# Fitting a helical minibinder to a glycine-bearing face of UreE

How do you grip a helix that offers little to hold? At this site on the urease accessory protein UreE from Oceanobacillus, glycines and an alanine lay between larger hydrophobic side chains and a polar histidine and asparagine. A binder had to cover nonpolar surface without stranding the polar groups beside it.

Target sequence: MIIERVITNIEQMSQEEIERRHKEKVYLESDDLMKRIQRVTTDHGKELGIRLKETRDLVAGDVLFMDENNMIIVDVLMDDLLIISPKSITEMGIIAHQLGNRHLPAQFEGNDMLVQYDYLVAELLDELQIPYRREDRKVKQGFRHIGHSHD

Starting binder: QNFFDLFKKYFKELDEYYNNYYYYYFKEFFKQYYKQQKKKGKSKEEIDKEASKLIKQLYKVFQELHKQDQ

Computed backbone of the complex, before any changes:
């Protein structure tokens, strides 16, 4: 089976539409969410080819297949994260600048900034005295590196 | 819709040299910020005013840090 598009996301479906169907899962590493072309195996042992025609990333809850009784859904494995909790918008800006200079991807969850664990980032946060904690967590979207454009 | 226009203006201007992550970092932050403030019962006008203030503060921080990096 070849998947050429994402049908919808479970967040856009009614509770009834979700509950009446059997859920088959594709568990992906967060880094695999950015792969538009990949071979995956579901939790029922079914092999799928993903070859998205659209330029987009996969996200948690994306529906790859759906009929009346069944759906195949993307789920994401846990990441080892630094959860950074800046005390002000100024601290948030300082950290974003430092991460950007290092070309490190990050996501926001409310006022928290999420990055993949890196001991050098932890050392930076210690030096800046910006609060953080380390946790295993599922992210909703992958940590996409924004490529350097030509100068 | 002044909030999204102002956000795009400031962060696209900052993204031109070293900091192409700024737009993508803070786009999601302010989207979530707007949603949260609306849940607290603030009007769109109140949220736009406060978000504009935050965006201007971020812009000044990035301008200063960008100059120091040069």

Every structure and effect on binding described here came from computation, not experiment.

The binder had 70 residues, so all higher numbers below belong to the target. Binder helices 2 and 3 lay against the target helix spanning I89 to N101, and helix 2 also reached the strand carrying F108. Each step was made from, and compared with, the best design so far, called the reference.

## The binder loop and the target helix

Step 1 was Y21G/L65P. Loop residue Y21 had rested against target G100, H103 and I146, and L65 in helix 3 against I94 and H97. The pair sharply reduced predicted affinity. The binder shifted, with G21 only grazing F108 and P65 grazing H97. Proline probably distorted helix 3, although its effect was not isolated.

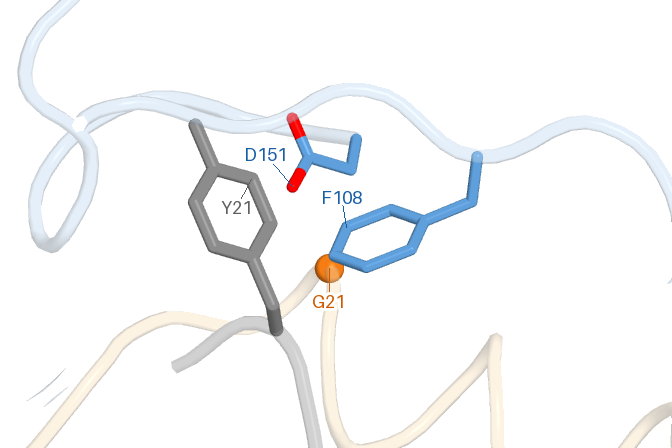
Y21G near target F108 and D151, with the old binder laid onto the new pose (old side chain gray, new orange, target residues blue). Dashes in these pictures mark polar contacts in a single prediction; only those that persist from model to model count as bonds in the text.

Step 2, Y24R/L58W/L65Y, changed residues that touched I146, I89 and the I94/H97 pair, respectively. It produced a large loss in modelled binding. The binder could not be placed reliably, perhaps because two added aromatic rings crowded helix 3 against the target.

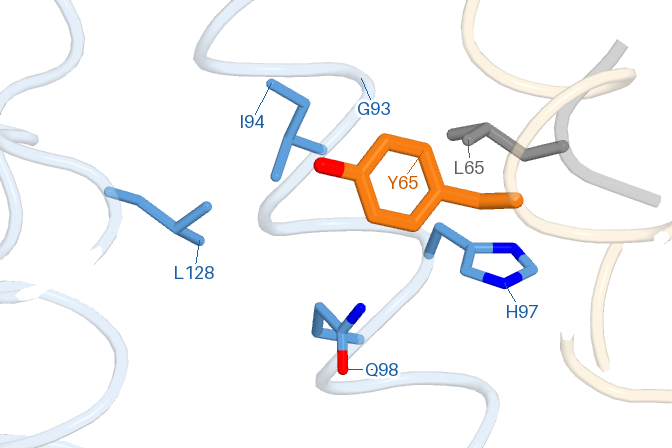
L65Y beside target G93, I94, H97, Q98 and L128.

Step 3 changed the loop by N19G/Y21G. N19 had no lasting contact, while Y21 covered G100, H103 and I146. Predicted binding improved, and this became the reference. The glycines hardly touched the target, but binder N20 gained a hydrogen bond to N101, and Y25 one to the L99 backbone. A more flexible loop may have let these neighbours settle in.

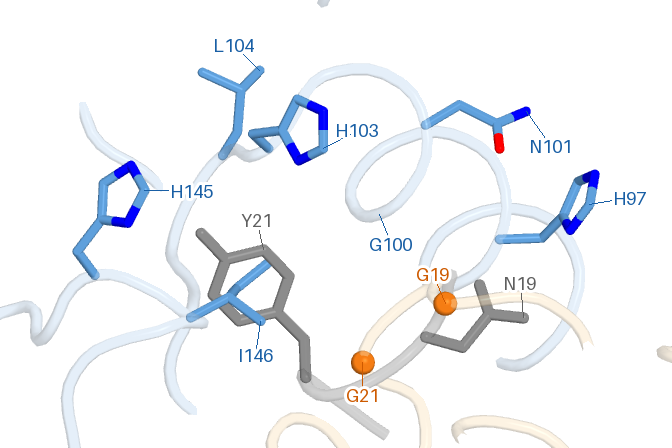
N19G/Y21G with target H97, G100, N101, H103 and I146.

## The aromatic side chains around target A96 and H97

Step 4 was Y25K/L58M/L65F. Y25 in helix 2 had contacted A96, L99, G100, A106 and I146 and hydrogen-bonded to the target backbone, while the leucines covered I89, I94 and H97. Computed affinity fell steeply. No dependable pose emerged. Burying lysine's charge was one plausible cost, but either leucine replacement could have contributed.

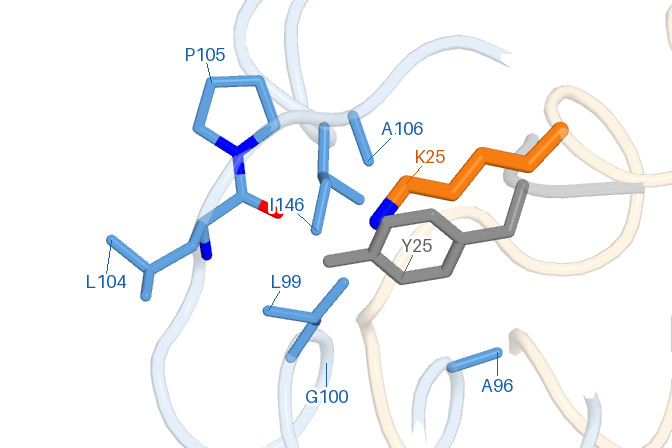
Y25K laid onto the earlier pose, among target A96, L99, G100, A106 and I146.

Step 5, Y22Q/Y24F, replaced a tyrosine that lay against H97 and hydrogen-bonded to it, and another touching S149. It caused a large predicted loss. Q22 bonded to N101 and the H97 backbone, and F24 touched I146 and S149, but binder F26 lost F108 and H66 lost H97. The new polar contacts apparently could not repay the disturbed packing.

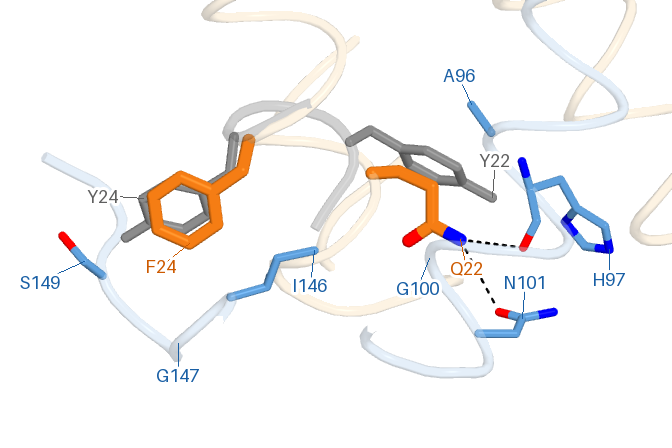
Y22Q/Y24F with target H97, G100, N101, I146 and S149.

In step 6, the binder received Y24Q/Q32E/F62W. Y24 had touched S149, Q32 had brushed F108 and G110, and F62 in helix 3 had covered G93 and H97. Modelled binding was severely impaired. Without a credible pose the cause stayed open, though tryptophan may have been too large so near the target backbone.

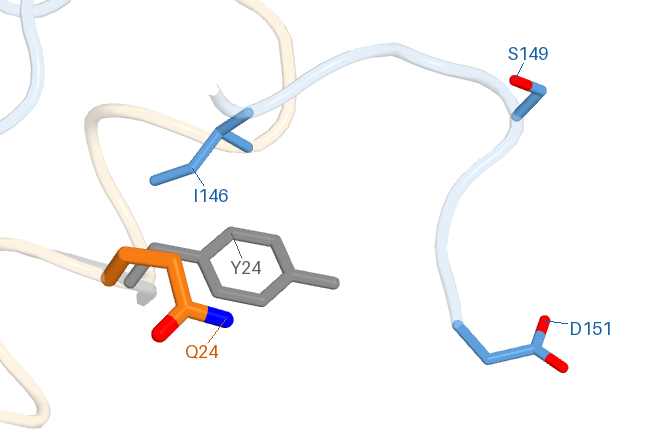
Y24Q near target I146, S149 and D151.

## The patch at target I89 and its surroundings

Step 7 tried F29Y/K31E in helix 2. F29 had nestled against I89, M92 and F108, whereas K31 had no regular partner. The pair was neutral for predicted affinity and was not kept. Y29 held the same contacts and E31 stayed free, suggesting that the ring tolerated an added hydroxyl.

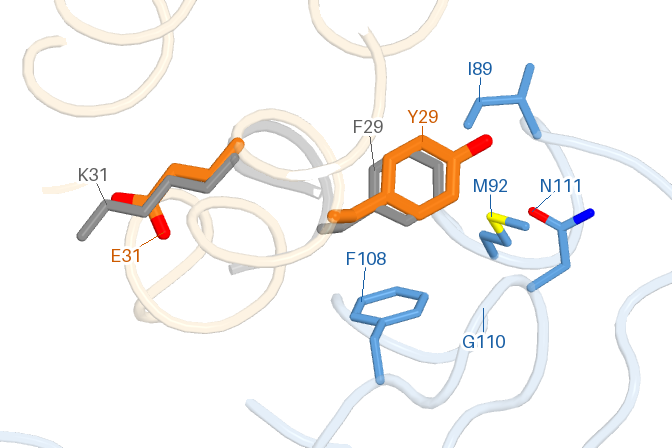
F29Y/K31E with target I89, M92 and F108.

Step 8 was K27L/L54E. K27 had just reached D151, and L54 in helix 3 had leaned on I89. Introduced into the reference, the pair weakened computed binding. The binder adopted a different pose, with L27 making no stable contact and E54 touching I89 while hydrogen-bonding to T90. That bond may not have offset placing a charge beside isoleucine.

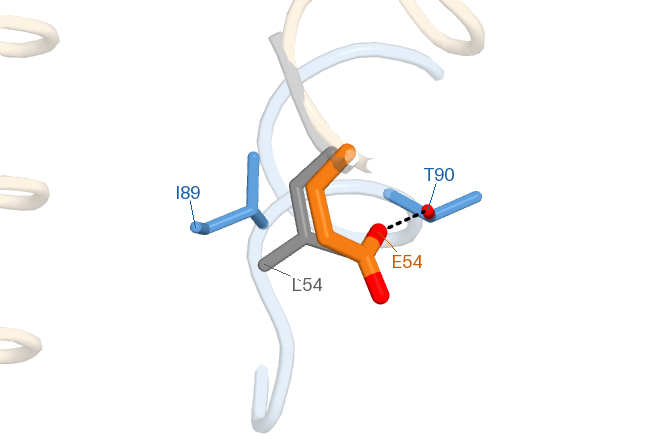
L54E beside target I89 and T90, with the old binder laid onto the new pose.

Step 9 altered helix 3 by L58I/L65Q/H66L. L58 had met I89, L65 had met I94 and H97, and H66 also touched H97. A large drop in predicted binding followed. No trustworthy placement was found. Both the branching of isoleucine close to the backbone and the polarity of glutamine could have spoiled the fit.

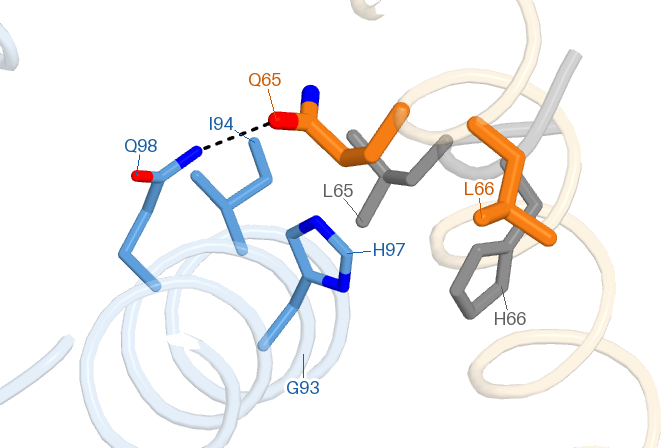
L65Q/H66L with target G93, I94, H97 and Q98.

Step 10, K27Y/F29T, changed the lysine skimming D151 and the ring against I89, M92 and F108. It greatly reduced expected affinity. The binder's position was uncertain, but threonine was probably too short and polar to bridge that hydrophobic patch.

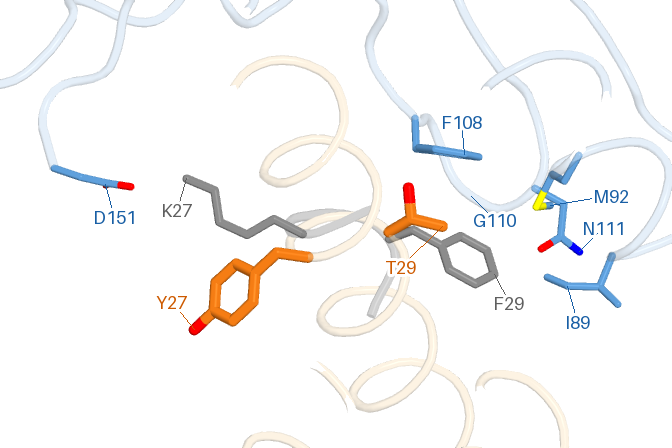
K27Y/F29T laid onto the earlier pose, with target I89, M92, F108 and D151.

## Helix 2 along the target strand

Step 11 was E28Q/L54M. E28 had made no persistent contact, and L54 sat on I89. The pair produced a gain in predicted binding and became the reference. Q28 hydrogen-bonded to the F108 backbone, while M54 kept the I89 contact. Unlike a carboxylate, an amide can donate a hydrogen bond, which may have helped, though methionine could share the credit.

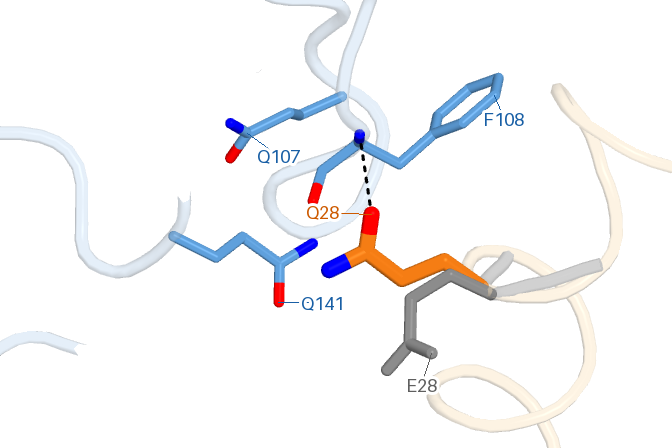
E28Q beside target Q107, F108 and Q141.

Step 12 brought F29M/L58Q to two residues touching I89, of which F29 also met M92 and F108. Computed binding suffered badly. The complex could not be modelled with confidence. Losing a ring while adding a polar group plausibly left the patch poorly covered.

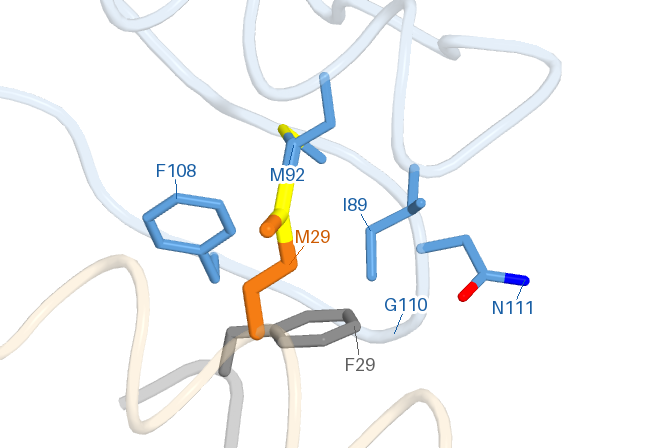
F29M with target I89, M92 and F108.

Step 13 was Y23R/F29M/V61I. Y23 had no settled contact, F29 occupied its patch, and V61 touched T90. Predicted affinity fell far below the reference. Again there was no reliable pose, and F29M, shared with the previous step, was a natural suspect.

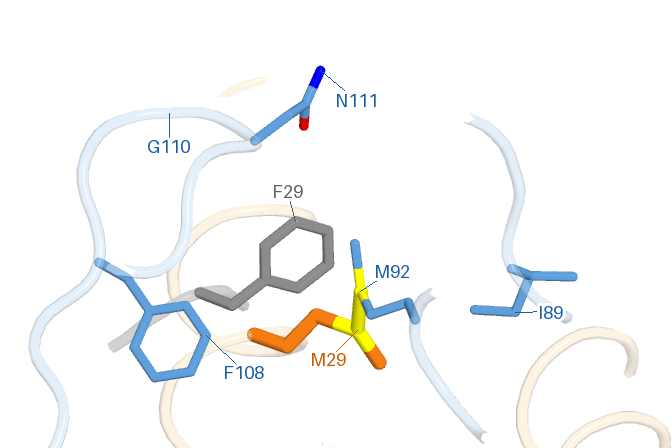
F29M among target I89, M92, F108, G110 and N111.

Step 14, F26Y/L58E, replaced a ring seated against M92, A96 and F108 and the leucine on I89. It produced a heavy loss in modelled binding. No convincing arrangement emerged, possibly because a hydroxyl and a carboxylate would have had to shed water against nonpolar surfaces.

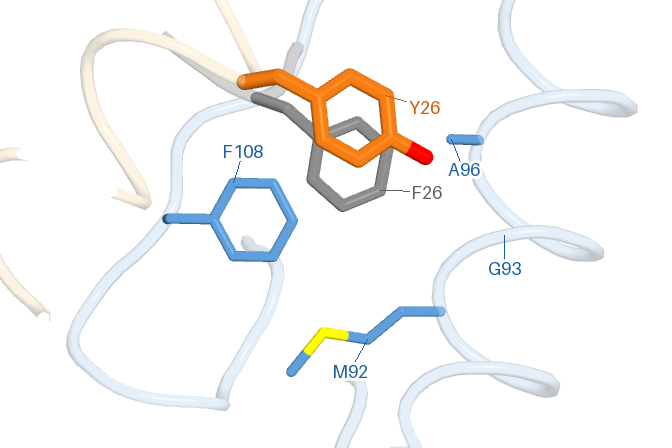
F26Y laid onto the earlier pose, with target M92, G93, A96 and F108.

## Over target G93 and A96

Step 15 changed the binder by Y25M/K31E/Q57E. Y25 had broad contacts around A96 and bonded to the backbone of L99, G100 and L104, K31 was free, and Q57 touched I89. Predicted binding strengthened, making this the reference. M25 touched only A96, E31 remained free and E57 stayed on I89. Binder Y22 and F62 gained contact with A96, and N20 with G100, while Y22 and Y24 lost hydrogen bonds. The slimmer methionine may have let its neighbours close in, but the contacts did not clearly explain the gain.

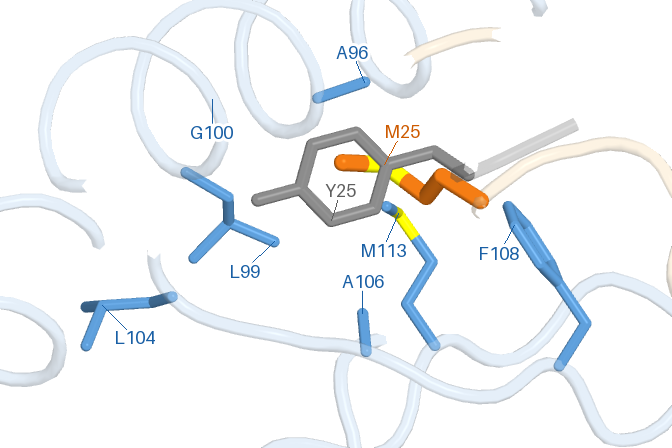
Y25M with target A96, L99, G100, L104 and A106.

Step 16 was N2S/V61I. N2 in helix 1 had no consistent contact, and V61 now rested on G93. The pair left computed affinity about the same and was not kept. S2 stayed off the target, while I61 reached I89 and T90 as well as G93, to no evident benefit.

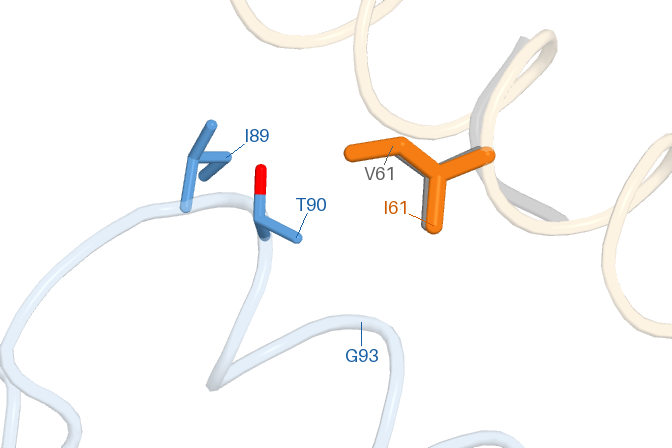
V61I beside target I89, T90 and G93.

## The whole interface

The best design came from step 15. It carried N19G/Y21G/Y25M/E28Q/K31E/L54M/Q57E and was predicted to bind far better than the start, with a confidently modelled interface.

Final binder: QNFFDLFKKYFKELDEYYGNGYYYMFKQFFEQYYKQQKKKGKSKEEIDKEASKMIKELYKVFQELHKQDQ

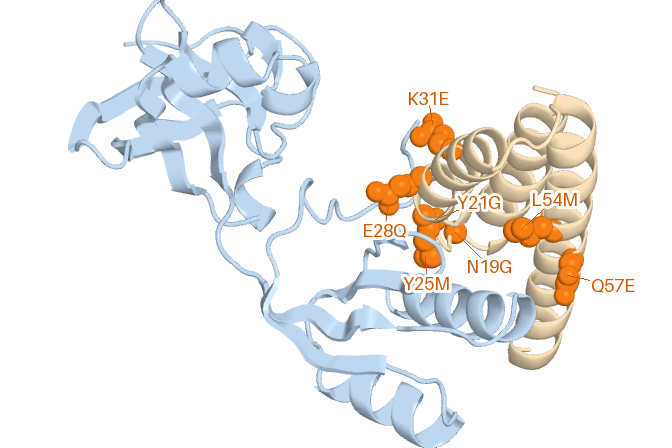
The final complex, with the target pale blue, the binder pale orange and side chains that differ from the start as orange spheres.

The predictions favored a hydrophobic centre, with binder rings at 26 and 29 against target M92 and F108, F62 over G93 and A96, and Y22 beside H97. They also favored L58 and a nonpolar residue at 54 against I89, and L65 against I94 and H97. Every variant that changed L58 or L65 fared far worse, although always alongside other replacements.

Around that centre, the preferred design had a glycine-rich loop, methionine at 25 and well-placed polar groups. Binder Q28 and Q32 bonded to the target backbone around F108, and N20 and D69 to H97 and N101.

The predictions argued against charge at 25, 54 or 58, proline in helix 3, larger aromatics at 58, 62 or 65, and removing the ring at 22 or 29. No replacement was tried alone, so each of these preferences remained an inference from combinations.